# A nanobody against a cupin type-2 domain-containing protein

A lone tryptophan is the landmark of this site on a cupin type-2 domain-containing protein. It sits on a strand, in a surface that also takes in several loops and a helical tyrosine.

The target sequence is: MKIKRNGSDPSAKGPADYFTGTVRIDAPFQGTIPAQVSGATVTFEPGARTAWHTHPLGQTLIVLSGSGRAQREGGAVEEIRAGDIIWFEPGEKHWHGASATTAMTHIAIAEALDGKVVDWMEKVTDEQYRG

The starting nanobody is: QVQLVESGGGSVQAGGSLRLSCAASGSTLSDYDVAWFRQAPGKGREGVAVINDDPRYRDAVKGRFTISQDNAKNTLYLQMNSLKPEDTAMYYCAASDIQVYLFGWQDIKLWGYWGQGTQVTVSS

Predicted structure:
Amino acid sequence: MKIKRNGSDPSAKGPADYFTGTVRIDAPFQGTIPAQVSGATVTFEPGARTAWHTHPLGQTLIVLSGSGRAQREGGAVEEIRAGDIIWFEPGEKHWHGASATTAMTHIAIAEALDGKVVDWMEKVTDEQYRG
Amino acid sequence: QVQLVESGGGSVQAGGSLRLSCAASGSTLSDYDVAWFRQAPGKGREGVAVINDDPRYRDAVKGRFTISQDNAKNTLYLQMNSLKPEDTAMYYCAASDIQVYLFGWQDIKLWGYWGQGTQVTVSS
């Protein structure tokens, strides 16, 4: 049994290439081989969001606090809230982030396939973000 | 700012072995995720092996290459056994101050610090 204590790892800033706005990454974890699962707690400042991206084995979000926005390619922008669980299908192009006026925190969980977890694509424009 | 210098490259016949070293300075290497990448002529840079809790490898080198780190010497190693002509490439040491497993270690954009590279040539 392993316990990740909150605050035991330094907080990290989300890479600017993959996010618009300010994003914090906390409490990172990785399963032990042969497990390929990994995840972290991700906090988005208001208006901050991921770039468009896919996950080869999908992605699960568990919203912990605040109000956010998410969209799959070809779908409407959807509101996501604390307590929601969002699952993106393998290969489904999507993005997610905070609402325009409030921060949002979620756990993100994904699996690696041959060292790849995510394929990052273009940034989400302000027009796309608004819906 | 961590600085990285590779060494140990050279020419070897197929089936041979080489050991690459990457000396780090300016920071403690154990504070970073660390990896070896390679780039063959005319191709993109690709990940070979990474340490970010456990060692992980691209499939093409599993069982032949071993990544290791000596924190006392602030040095990263790549032991390369059973070398093949397709292993011919410039080999780069890389470090990242983020947890690369969260985004997939094969993504070269995650790696903020690079050495200048050391050439490995495997003749048939």

Numbering runs sequentially along each chain, not by an antibody scheme. Every structure and binding outcome here is computed, and nothing has been measured.

The nanobody approaches mainly through CDR3. Its Phe103 lies among target Pro15, Tyr18, Phe19, Ile25 and Trp120, its Tyr101 and Leu102 cover the region around target Pro28 and Ser38, and its Trp105 and Gln106 follow the target's Gly115 loop. CDR2 reaches target Ile33. Each step makes one mutation in the parent, the best design so far.

## Step 1: Gly104 to Asp

Changing Gly104 to Asp in CDR3 leaves predicted binding about the same. The glycine only grazes target Gly115, Lys116 and Val117, and the aspartate is similarly peripheral to Lys116 and Val118. Elsewhere, binder Lys109 gains a salt bridge to target Asp17 while binder Arg56 leaves target Ile33. The parent stays.

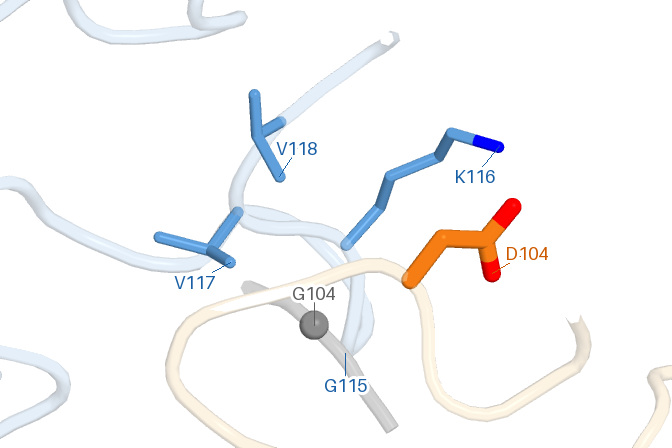
Gly104 to Asp, with the old residue in gray, the new side chain in orange, and target Gly115, Lys116, Val117 and Val118 in blue. Dashes in these pictures mark polar contacts in a single prediction; a bond that most other predictions lack is treated as absent in the text.

## Step 2: Gln99 to Glu

Gln99 to Glu, also in CDR3, makes no appreciable difference to predicted binding. The glutamine rests against target Pro28, whereas the glutamate just brushes it. Neither the looser contact nor the added charge seems to matter, and the mutation is not kept.

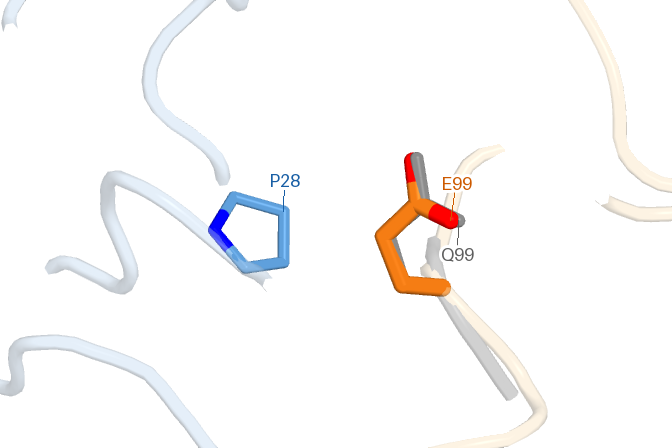
Gln99 to Glu beside target Pro28.

## Step 3: Leu110 to Ile

Leu110 to Ile in CDR3 is predicted to strengthen binding, and this design becomes the parent. Direct contact actually diminishes, since leucine lies against target Tyr18 and isoleucine hardly reaches it. Binder Tyr101, however, picks up target Pro28, so the beta-branched side chain may help indirectly by adjusting how the loop sits.

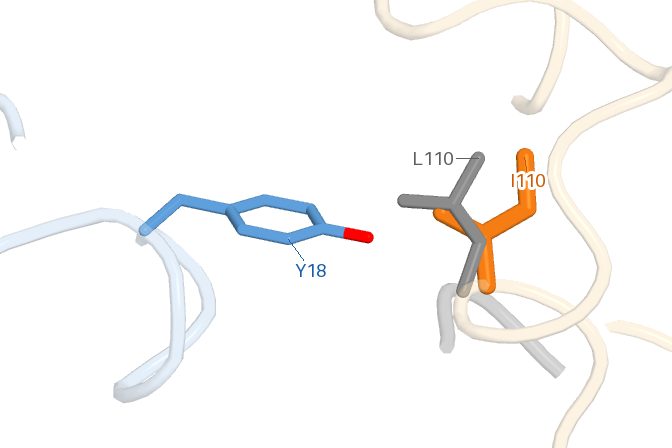
Leu110 to Ile beside target Tyr18.

## Step 4: Arg56 to Trp

In CDR2, Arg56 to Trp is predicted to weaken binding greatly, and is discarded. In the current parent, the arginine lies along target Gln30 and Ile33, hydrogen bonding to Gln30 and the Gly31 backbone. Tryptophan meets target Gly115 instead, and binder Tyr101 loses its Pro28 contact and its backbone bond to target Ser38. A rigid indole apparently cannot replace a long, flexible hydrogen-bond donor.

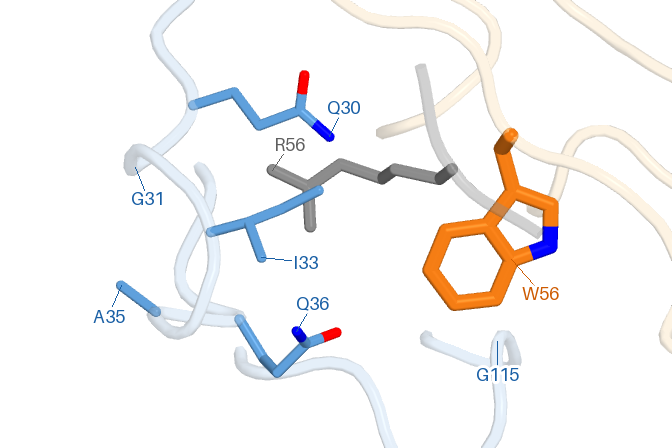
Arg56 to Trp, with target Gln30, Gly31, Ile33, Ala35, Gln36 and Gly115.

## Step 5: Arg56 to Gly

Replacing Arg56 with Gly weakens predicted binding, so the arginine stays. Glycine makes no persistent contact with the target, and binder Gln106 loses its backbone bond to target Gly115. Since removing the side chain also costs something, tryptophan's bulk is probably only part of the previous result.

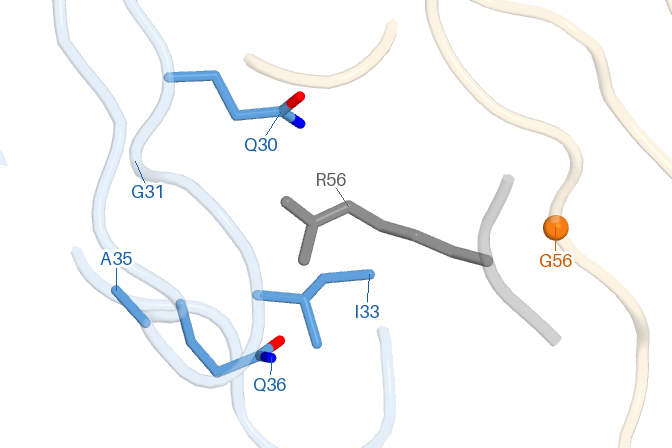
Arg56 to Gly, with target Gln30, Gly31, Ile33, Ala35 and Gln36.

## Step 6: Tyr101 to Thr

The CDR3 mutation Tyr101 to Thr is predicted to weaken binding and is dropped. Tyrosine spans target Pro28, Phe29, Gln30 and Ser38 and hydrogen bonds to the Phe29 backbone. Threonine retains only the Gln30 contact and the bond from its own backbone to Ser38. It has a hydroxyl too, but presumably lacks the reach and broad face this patch rewards.

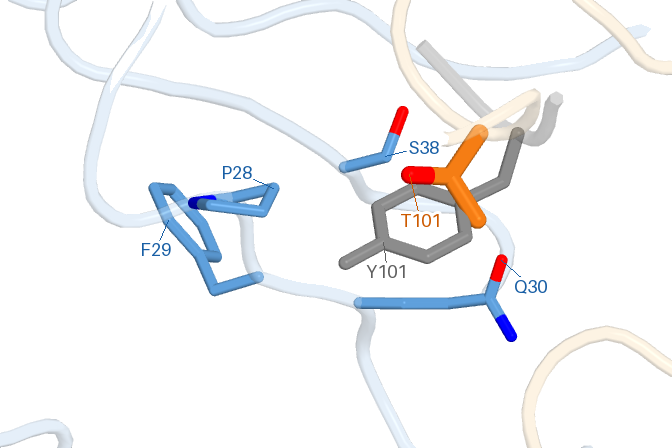
Tyr101 to Thr, with target Pro28, Phe29, Gln30 and Ser38.

## Step 7: Arg56 to Ser

With Arg56 changed to Ser, binding is predicted to weaken, and the parent stands. Serine holds none of the arginine's contacts with target Gln30, Gly31 and Ile33, and binder Asp54 also comes away from Ile33. Polarity alone seems insufficient when the side chain is too short to reach the loop.

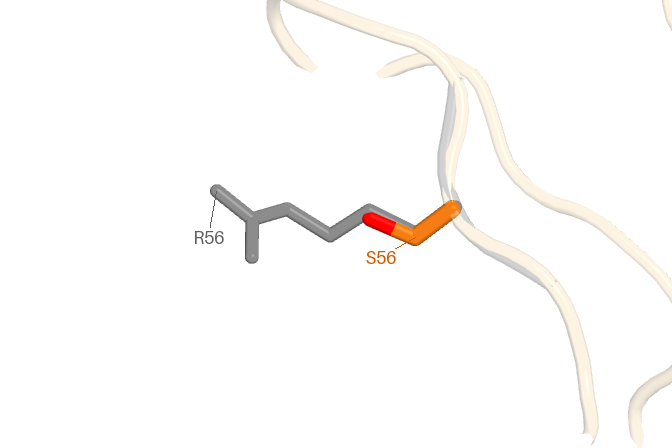
Arg56 to Ser, with the old binder laid onto the new pose and no target residue near enough to draw.

## Step 8: Trp105 to Phe

Trp105 to Phe in CDR3 is predicted to strengthen binding greatly, and it is carried forward alongside Ile110. Both rings lie against target Gly115, with the same backbone-to-backbone hydrogen bond, so the local contacts do not explain the gain. Elsewhere, binder Asp59 meets target Asp114 and binder Lys109 meets target Tyr18, while binder Phe103 loses target Ile25. The smaller ring may let the nanobody settle differently.

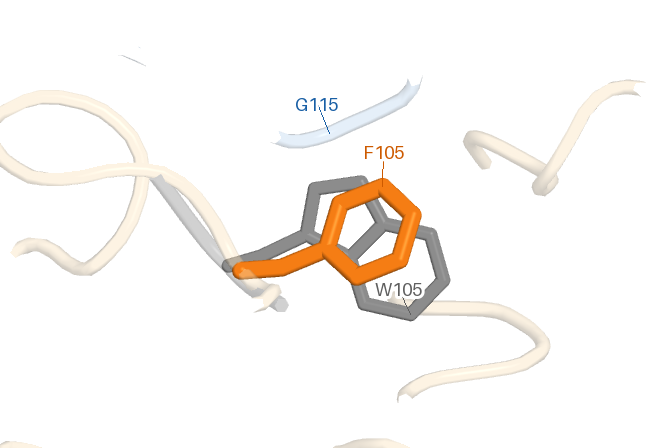
Trp105 to Phe beside target Gly115.

## Step 9: Gly104 to Asn

Mutating Gly104 to Asn sharply weakens predicted binding, and the glycine is retained. Where glycine skims the target, asparagine presses on Lys116 and hydrogen bonds to the backbone of Val117 and Val118. But binder Asp54 loses target Ile33, and binder Arg56 loses its packing against Gln30 and its bond to Gly31. The new grip may come at the expense of CDR2. Size alone is an unlikely cause, since aspartate is tolerated in the earlier parent.

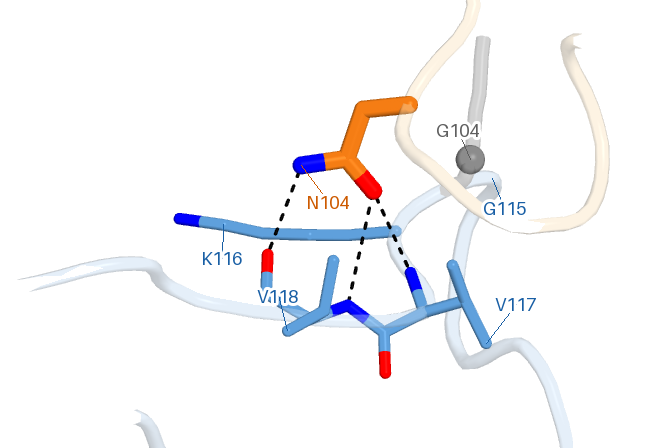
Gly104 to Asn, with target Gly115, Lys116, Val117 and Val118.

## Step 10: Asp107 to Lys

Asp107 to Lys, a charge reversal in CDR3, is predicted to weaken binding severely and is rejected. The aspartate sits against target Tyr18 and hydrogen bonds to it. The variant cannot be placed reliably on the target, so its contacts are unknown. Exchanging a short acceptor for a long, positive donor plausibly disrupts the pairing with the tyrosine.

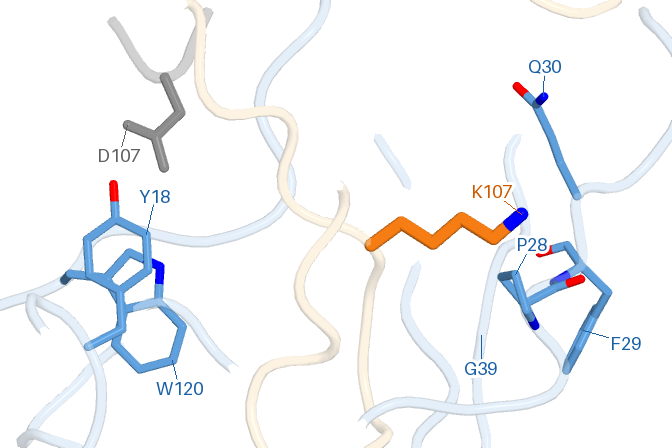
Asp107 to Lys, with the variant laid onto the earlier design's pose, and target Tyr18, Pro28, Phe29, Gln30, Gly39 and Trp120.

## Step 11: Gln99 to Lys

Gln99 to Lys leaves predicted binding essentially level, and the parent is unchanged. Lysine leans on target Pro28, which the glutamine now only brushes. The backbone of binder Asn52 gains a hydrogen bond to target Gln30 as Arg56 loses its own. Position 99 seems indifferent to either charge.

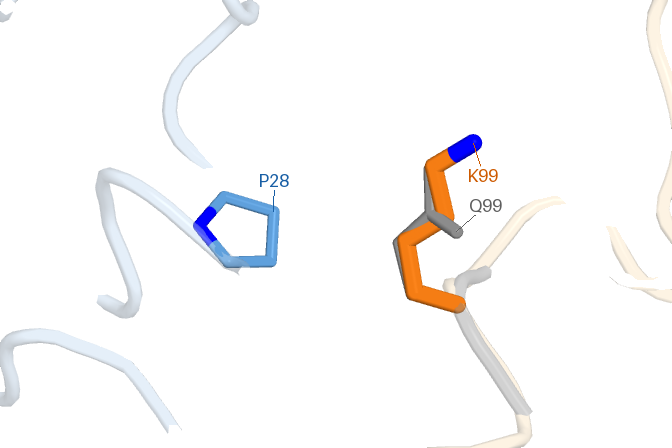
Gln99 to Lys beside target Pro28.

## Step 12: Pro55 to Lys

Swapping Pro55 for Lys in CDR2 has no clear effect on predicted binding and is not adopted. Both residues make only glancing contact with target Ile33. Binder Arg56 again loses its hydrogen bond to target Gln30, suggesting that its value does not rest on that bond alone.

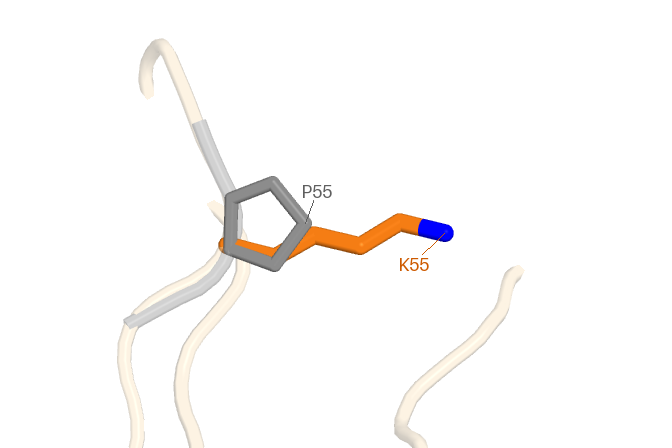
Pro55 to Lys, with no target residue near enough to draw.

## Step 13: Ile98 to Leu

After Ile98 to Leu in CDR3, predicted binding is much as before. Either isomer sits at the fringe of target Pro15, where moving a methyl branch probably has little to act on. The parent keeps its isoleucine.

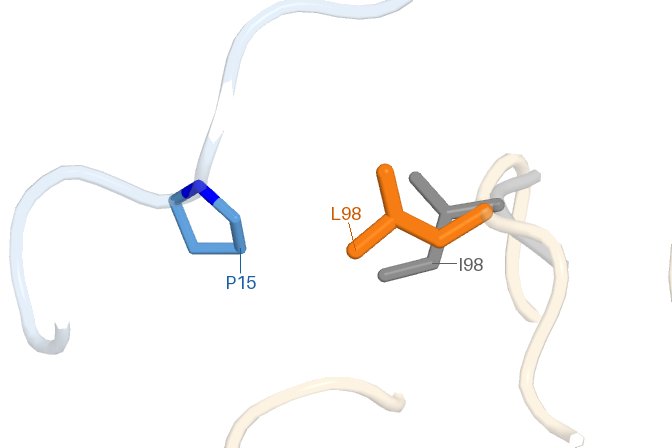
Ile98 to Leu beside target Pro15.

## Step 14: Phe105 to Leu

Phe105 to Leu is predicted to weaken binding greatly, so phenylalanine remains. Leucine preserves both the packing and the backbone bond with target Gly115, and binder Arg58 even adds packing against target Asp114. These contacts do not account for the loss. One possibility is that a flat ring suits the exposed glycine backbone, with phenylalanine fitting better than the larger tryptophan.

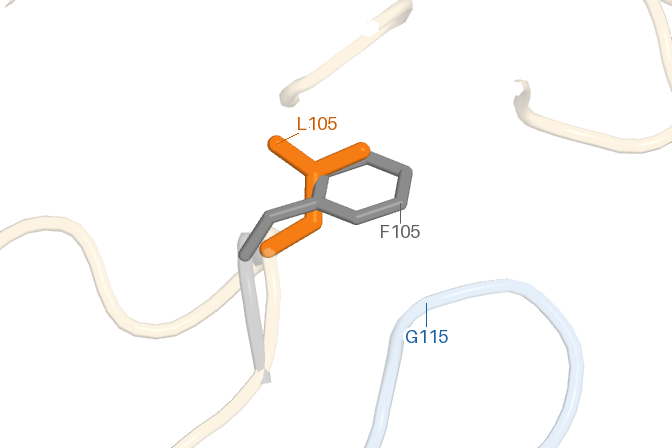
Phe105 to Leu beside target Gly115.

## Step 15: Gly104 to Arg

For Gly104 to Arg, the prediction is much weaker binding, and the mutation is set aside. Glycine lies just within reach of target Gly115 and Val117, whereas the arginine variant finds no dependable placement. A long cation may be hard to accommodate near target Lys116, where the short, negative aspartate is tolerated, though repulsion cannot explain the result with neutral asparagine.

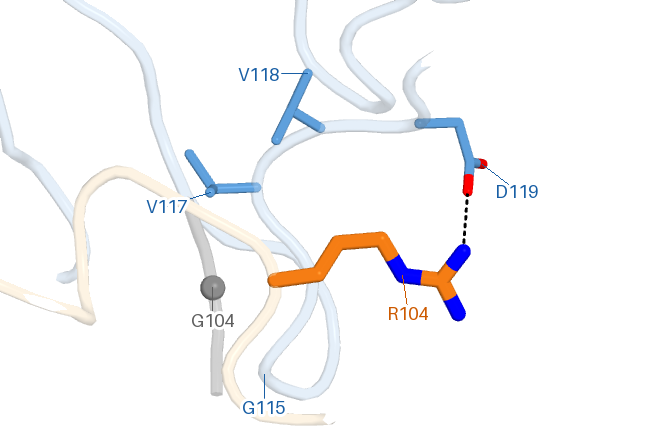
Gly104 to Arg, with target Gly115, Val117, Val118 and Asp119.

## Step 16: Arg58 to Gln

Arg58 to Gln in CDR2 is predicted to weaken binding and is not kept. The arginine forms a salt bridge with target Asp114, which glutamine scarcely contacts. The positive charge may be especially useful because binder Asp59 puts a negative charge close to the same carboxylate.

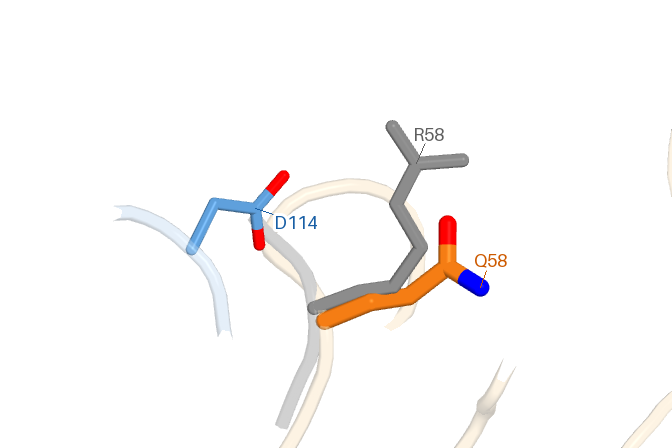
Arg58 to Gln beside target Asp114.

## The final design

The best design is the one from step 8. It carries Leu110 to Ile and Trp105 to Phe, has a confidently modelled interface, and is predicted to bind far more strongly than the starting nanobody.

Its sequence is: QVQLVESGGGSVQAGGSLRLSCAASGSTLSDYDVAWFRQAPGKGREGVAVINDDPRYRDAVKGRFTISQDNAKNTLYLQMNSLKPEDTAMYYCAASDIQVYLFGFQDIKIWGYWGQGTQVTVSS

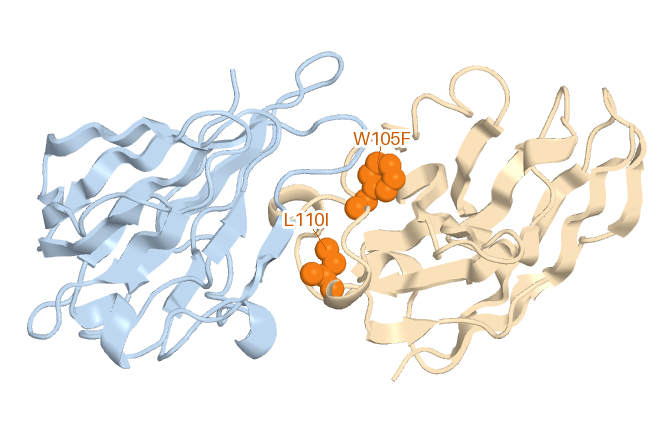
The final complex, with the target in pale blue, the binder in pale orange, and the Ile110 and Phe105 side chains as orange spheres.

## What this target wants from a binder

The predictions favor an aromatic CDR3, with tyrosine at 101 across target Pro28, Phe29, Gln30 and Ser38, and phenylalanine at 105 against Gly115. Near target Tyr18 they favor a hydrogen-bonding aspartate over lysine at 107, and isoleucine over leucine at 110. Binder Phe103 meets target Pro15, Tyr18 and Trp120, but like Leu102 and Gln106 it is never mutated, so its importance is inferred from contacts alone.

In CDR2 they favor arginine at 56, to reach along the target's Gln30 loop, and at 58, to pair with Asp114. Binder positions 55, 98 and 99 accept the substitutions tried without benefit.

They argue against shortening Arg56 or Tyr101, tryptophan at 56, glutamine at 58, leucine at 105, and asparagine or arginine at 104, where glycine is the safe choice. Extra local contacts do not by themselves improve predicted binding, so a mutation is best judged by how CDR2 and CDR3 sit on the target together.